Target, a copper-binding protein from Betaproteobacteria: MKLIHRITTLATLSTMLFALPAMAADGKHVVGDHHKSKYGGVLQEVKEVQYELVAKSDSIAIFVEDHGKKVDSKGATAKVTLLTGKEKSEVMLLPAGENKLQAIGKFDVKSGTKVVSVVTLAGKSGVTARFVVP

Starting nanobody (each chain is numbered sequentially): QVQLQESGGGLVQPGGSLRLSCAASGFTVSKYFMYWVRQAPEKGLEWVSVIMRKGGNKYYADSVKGRFTVSRDNAKNTLYLQMNSLKPEDAAQYYCAKADVPYFLWPFDVRGQGTQVTVSS

Co-folded model of the target and the binder:
Amino acid sequence: MKLIHRITTLATLSTMLFALPAMAADGKHVVGDHHKSKYGGVLQEVKEVQYELVAKSDSIAIFVEDHGKKVDSKGATAKVTLLTGKEKSEVMLLPAGENKLQAIGKFDVKSGTKVVSVVTLAGKSGVTARFVVP
Amino acid sequence: QVQLQESGGGLVQPGGSLRLSCAASGFTVSKYFMYWVRQAPEKGLEWVSVIMRKGGNKYYADSVKGRFTVSRDNAKNTLYLQMNSLKPEDAAQYYCAKADVPYFLWPFDVRGQGTQVTVSS
């Protein structure tokens, strides 16, 4: 969570990683960057993986793609924290086929809801992606 | 008729173990998402674990990961929850539940009447 807040390219100075997003300039920034959404949601790219949040009052889903290709959700989870006004809730998303992680339920989701997700793909460490519901 | 019956709860000391059972009738457990959820008196319903249909992958809430193991026995049409290293905060009424979508704390299609786990400090 706070780790993404600190993505100021600290000491890990790998020139290879730093050079890769030169044409995009903003590379790994938050919502609505240079890639188009495909699932009608809010797109976030972190370390070259695309996470698209589709958050509704009855469903929260995250779709995962890497270089435009669907990443299999089998074995993955996402822990999602919803912040609507002063209300905070935690939701676990589970594999729902193809590249989709999903929870079906009742969620307090409105325009301006802040969403913090930790997506853990199979065999990998968790990745934090942050969204604001439009 | 579709039914779930939980059993195996009881009184246990901190650090102890219990194995909960969930006998299903009227449907085949391996065809559905099968959940364990729990409810303590002063807390709302809490998701504990799920075993996926096809493939049988297992997922756990962070609060129980490493201590609890969900499993199913398809021949007995029964879901299990092995609970080790129990803590006072694990005390709750435990329910198993059936769903054909990945529900989160929504009223499941079917759930049992529950079994009580009490952990004395």

All structures and outcomes here are computed from models of the binding interface, not measured.

Round 1. What does Y103R, in the binder's CDR3, do?

Result: It is predicted to be beneficial and is kept. Tyr103 rests against target Ile104, whereas Arg103 only grazes it. Binder Pro102 meanwhile trades target Gln102 for Leu94 and Ala96, so the gain may come from how the loop settles.

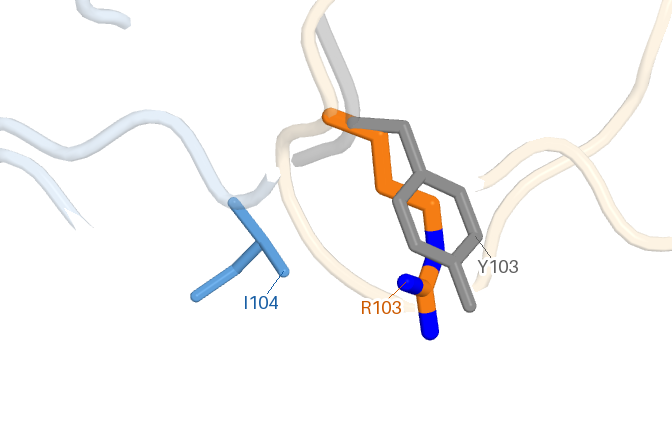
Y103R beside target Ile104, with the old side chain gray, the new one orange and the target blue. These views use one predicted model apiece and draw its polar contacts as dashes; the text follows the consensus of the predictions, so the two can differ.

Round 2. How does F104P, also in CDR3, fare?

Result: The change is computed to be strongly unfavorable. Binder Phe104 lies against target Glu90, Val91 and Phe107, and its backbone hydrogen-bonds to that of target Ile104. The variant has no reliable binding pose. Proline lacks both an aromatic ring and a backbone NH, so it may disrupt packing and pairing together.

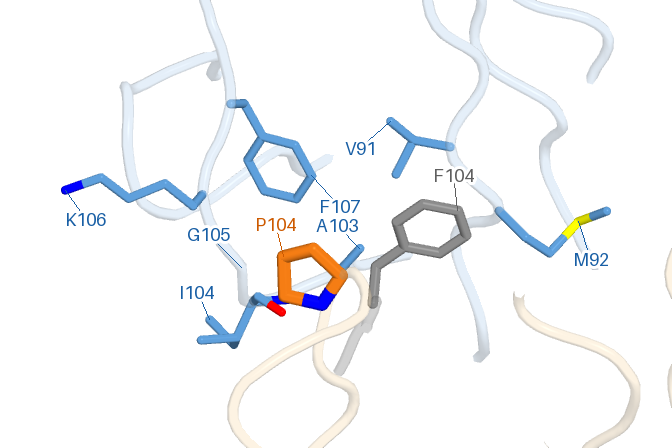
F104P laid onto the earlier pose, near target Val91, Met92, Ile104 and Phe107.

Round 3. What about a charged side chain there, F104E?

Result: This is predicted to be highly deleterious, and the binder cannot be placed with confidence. Glutamate would probably bury a charge beside the target's nonpolar Val91 and Phe107.

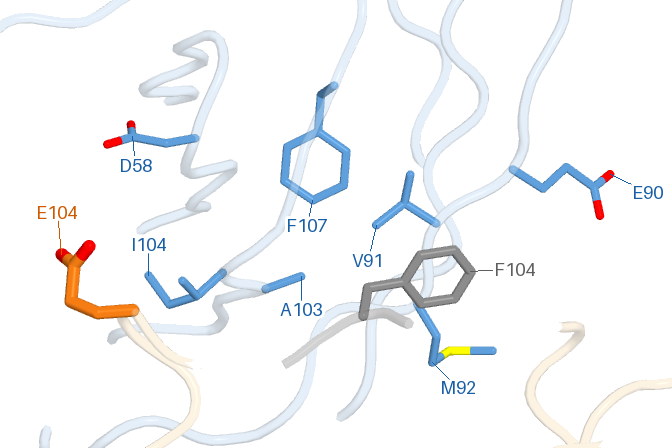
F104E overlaid on the earlier pose, among target Glu90, Val91, Met92 and Phe107.

Round 4. What follows from P107L, further along CDR3?

Result: Leucine is computed to be very unfavorable. Binder Pro107 makes no lasting target contact, yet the variant yields no dependable pose. Lost contacts cannot explain this, though the larger side chain may crowd the loop.

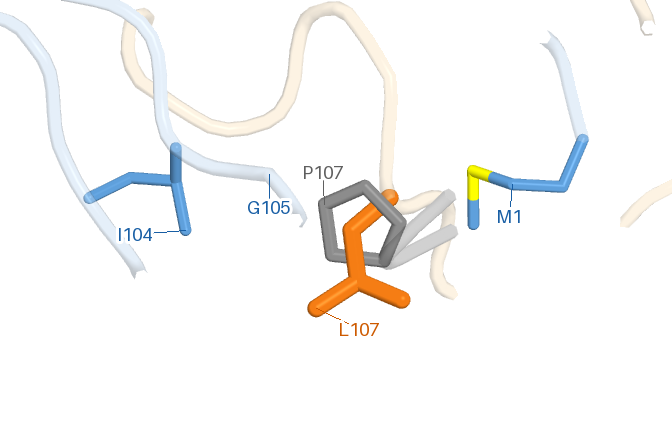
P107L with target Met1, Ile104 and Gly105.

Round 5. How do Y59A/W106E, in CDR2 and CDR3, act together?

Result: The pair is predicted to be strongly deleterious. Binder Tyr59 covers target Thr77 and Leu94, and binder Trp106 lies along target Lys106. Without these rings the pose is uncertain, even though glutamate could in principle pair with lysine. Neither change can be blamed alone.

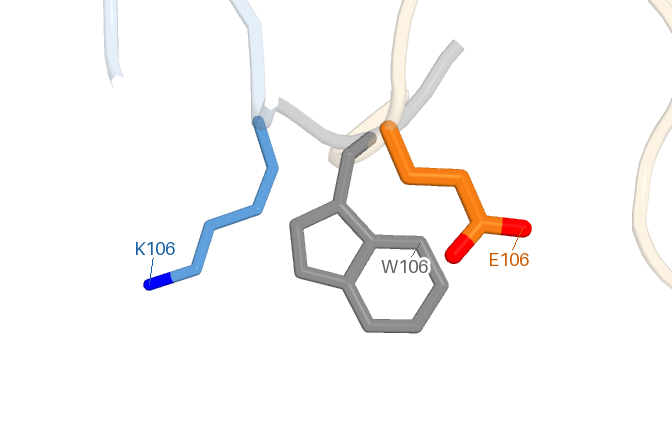
W106E laid onto the earlier pose beside target Lys106.

Round 6. What happens with a small side chain in CDR3, F104A?

Result: It is computed to be unfavorable. Binder Ala104 retains the backbone hydrogen bond to target Ile104 and still touches Phe107, but no longer reaches Glu90 or Val91. Binder Met52 and Trp106 also lose target Leu94 and Lys106, respectively, while binder Tyr59 gains Pro95. Backbone pairing apparently preserves the pose without making up for the ring.

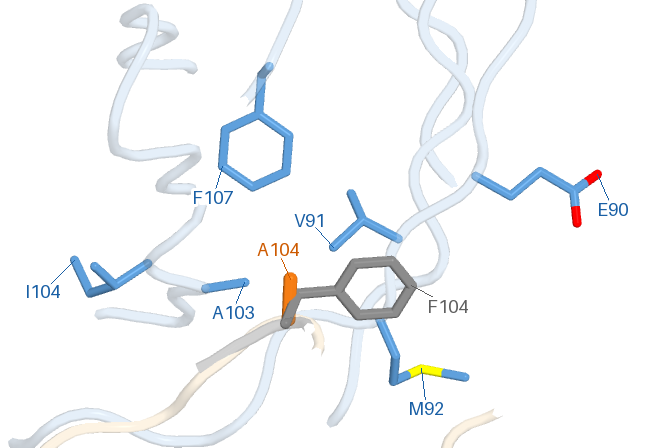
F104A among target Glu90, Val91, Met92, Ile104 and Phe107.

Round 7. What does P107G do in CDR3?

Result: Glycine is predicted to be beneficial and joins Arg103 in the best design so far. Like proline, it has no steady contact of its own. Binder Trp106 gains target Gly105 and binder Tyr59 gains Pro95, while binder Pro102 loses Leu94. A smaller, more flexible residue may let its neighbors fit better.

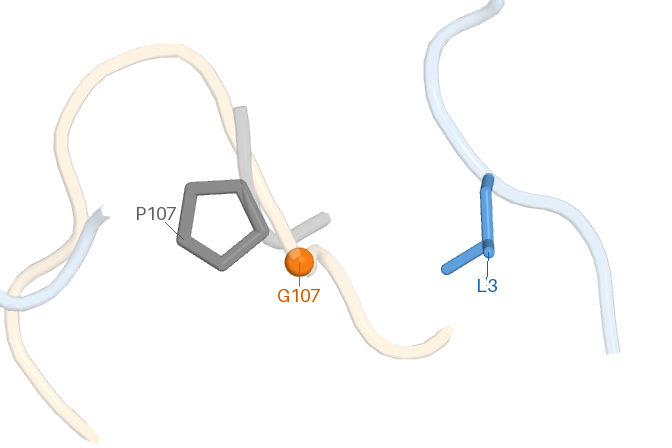
P107G near target Leu3, with the old binder laid onto the new pose.

Round 8. How does adding a methyl group there, G107A, compare?

Result: The change is computed to be unfavorable. Binder Ala107 brushes target Ile104 and Gly105, and the binder shifts. Its Phe104 loses target Glu90 and Met92, and its Trp106 loses Gly105. Together with the proline and leucine variants, this suggests the loop prefers glycine's small size or backbone freedom.

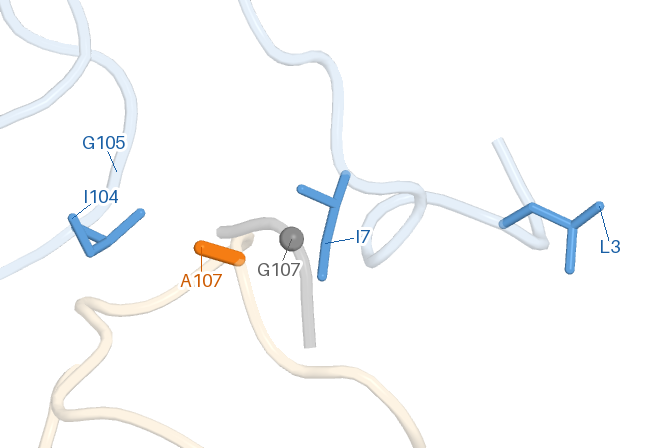
G107A with target Leu3, Ile7, Ile104 and Gly105.

Round 9. What is the effect of P102M in CDR3?

Result: Methionine is predicted to be severely deleterious. Binder Pro102 sits against target Ala96 and forms a backbone hydrogen bond with target Ile104, whereas the variant finds no convincing pose. Proline's rigid ring may hold the backbone in position for that bond.

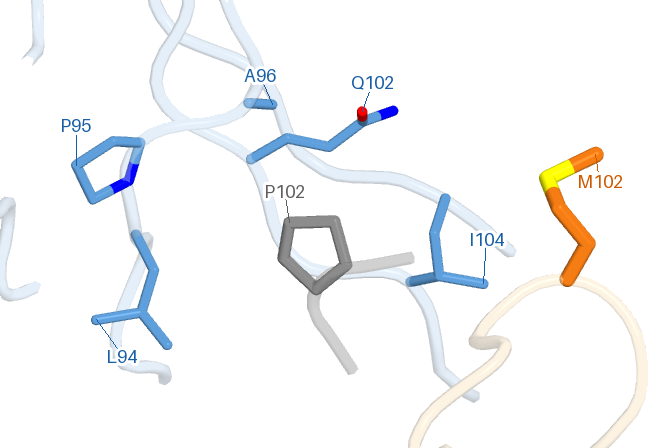
P102M overlaid on the earlier pose, near target Leu94, Ala96, Gln102 and Ile104.

Round 10. How does L105M, in the same loop, turn out?

Result: It is computed to be strongly unfavorable. Binder Leu105 only skims target Ile4, Ile7 and Thr9. Met105 has no consistent contact, and binder Arg103 loses its packing against target Ile104. These small differences do not readily explain so large a drop.

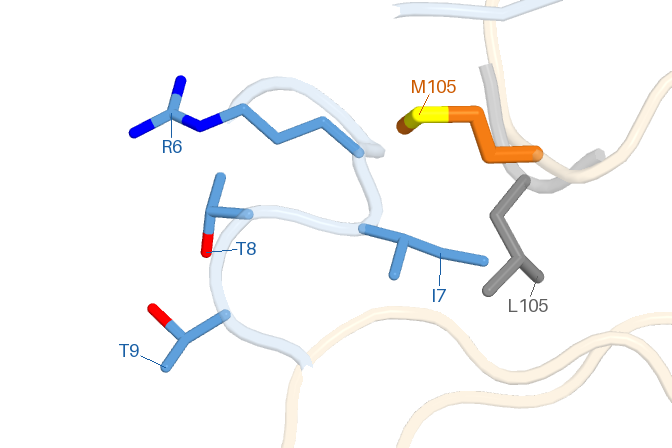
L105M with target Arg6, Ile7, Thr8 and Thr9.

Round 11. What comes of F33L/F104A, in CDR1 and CDR3?

Result: Together they are predicted to be highly deleterious, leaving no trustworthy pose. Binder Phe104 contacts target Glu90, Val91, Met92 and Phe107, while binder Phe33 has no stable target contact. F104A alone costs less in round 6, so Phe33 may support the loop, but that comparison is blurred because Gly107 is now present.

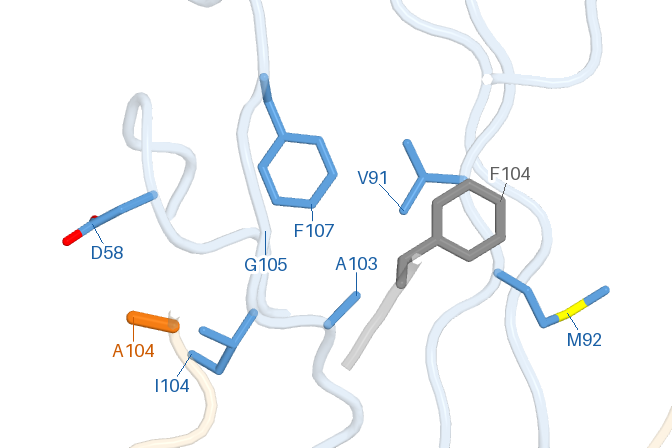
F104A laid onto the earlier pose, near target Val91, Met92, Ile104 and Phe107.

Round 12. What do M52Y/N57S, both in CDR2, do?

Result: The pair is computed to be favorable, and both are carried forward. Binder Tyr52 keeps methionine's contact with target Pro95 and adds a hydrogen bond to its backbone. Binder Asn57 lightly touches target Lys74 and Gly75, and Ser57 only Lys74. The pose moves, and binder Val50 loses target Leu94. The new bond is a plausible source of the gain, though the two changes are not separated.

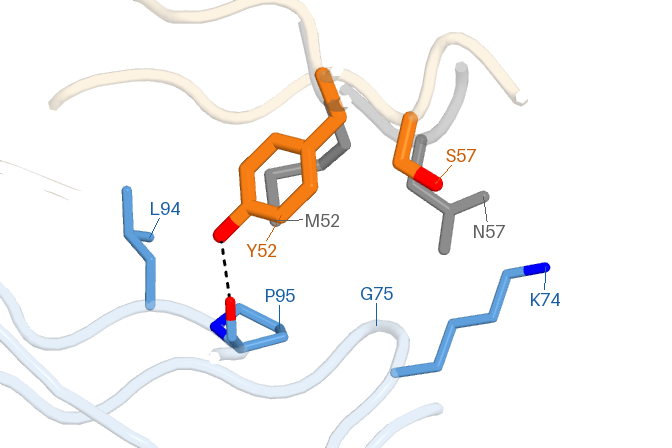
M52Y/N57S with target Lys74, Gly75, Leu94 and Pro95.

Round 13. How does Y52L compare with the best design so far?

Result: Leucine is predicted to be deleterious. It cannot supply tyrosine's hydrogen bond and scarcely reaches target Leu94 and Pro95, while binder Trp47 loses Leu94. This suggests that tyrosine's ring and hydroxyl suit this spot.

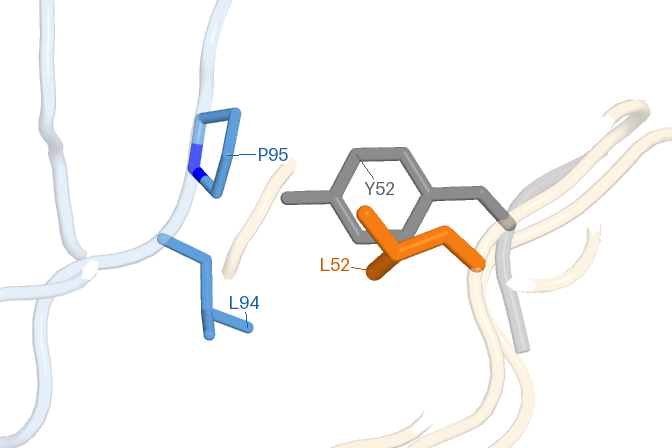
Y52L beside target Leu94 and Pro95.

Round 14. What does reversing a CDR3 charge, R103E, do?

Result: The reversal is computed to be very unfavorable. Binder Arg103 now leans on target Ile104, but with glutamate no pose is well defined. Since tyrosine also supports a pose, the trouble may be negative charge or less surface to lay against isoleucine. No salt bridge accounts for the preference.

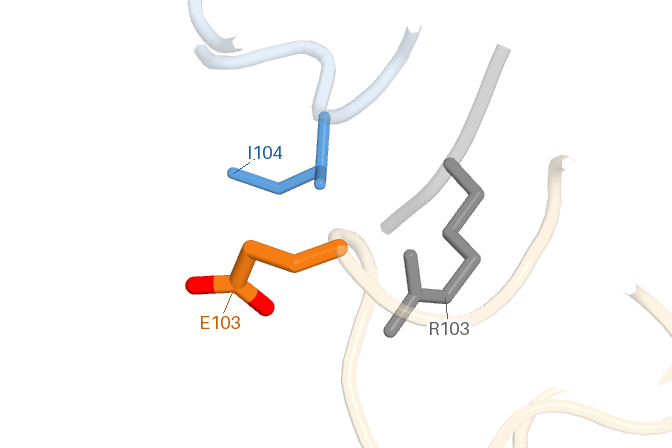
R103E overlaid on the earlier pose beside target Ile104.

Round 15. How does F104P fare with Tyr52, Ser57 and Gly107 in the binder?

Result: It is again predicted to be strongly deleterious, with no reliable pose. The intervening changes apparently cannot replace binder Phe104's packing against target Glu90, Val91, Met92 and Phe107 and its backbone bond to target Ile104.

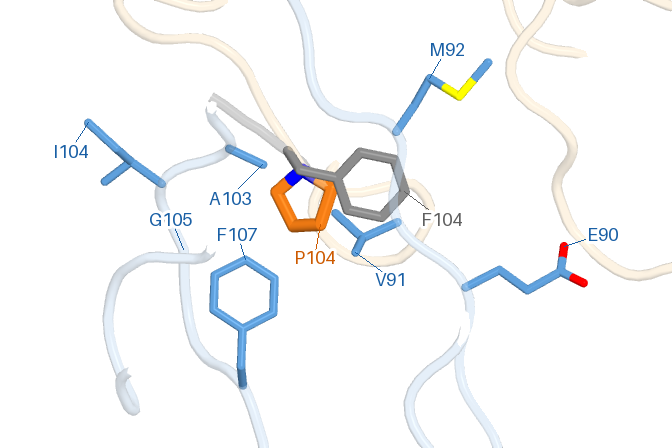
F104P among target Glu90, Val91, Met92, Ile104 and Phe107.

The best design overall carries M52Y/N57S/Y103R/P107G. It is computed to be far more favorable than the start, with moderate confidence in its modelled interface.

Its sequence: QVQLQESGGGLVQPGGSLRLSCAASGFTVSKYFMYWVRQAPEKGLEWVSVIYRKGGSKYYADSVKGRFTVSRDNAKNTLYLQMNSLKPEDAAQYYCAKADVPRFLWGFDVRGQGTQVTVSS

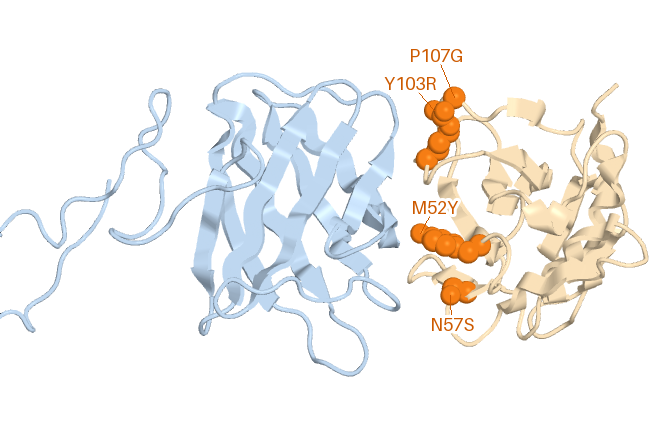
The final complex, with the target pale blue, the binder pale orange and side chains that differ from the start as orange spheres.

Against this target, the predictions favor a CDR3 whose backbone pairs with target Ile104 through binder positions 102 and 104. They favor rigid Pro102 against target Ala96, and aromatic Phe104 across target Glu90, Val91, Met92 and Phe107. Binder Val101 and Arg103 rest on target Ile104, and binder Trp106 covers Gly105 and Lys106. Binder Leu105 and Gly107 are preferred despite little direct contact.

Outside CDR3, the favored design uses tyrosines at 52 and 59 to pack around target Pro95 and hydrogen-bond to the backbones of Pro95 and Gly75, respectively. Its framework Trp47 covers target Met92 and Leu94, and its Asp62 forms a salt bridge with target Lys79, though neither position is varied.

In the binder, the predictions argue against proline, glutamate or alanine at 104, glutamate at 103, methionine at 102 or 105, leucine at 52, added bulk at 107, and removing the rings at 59 and 106 together.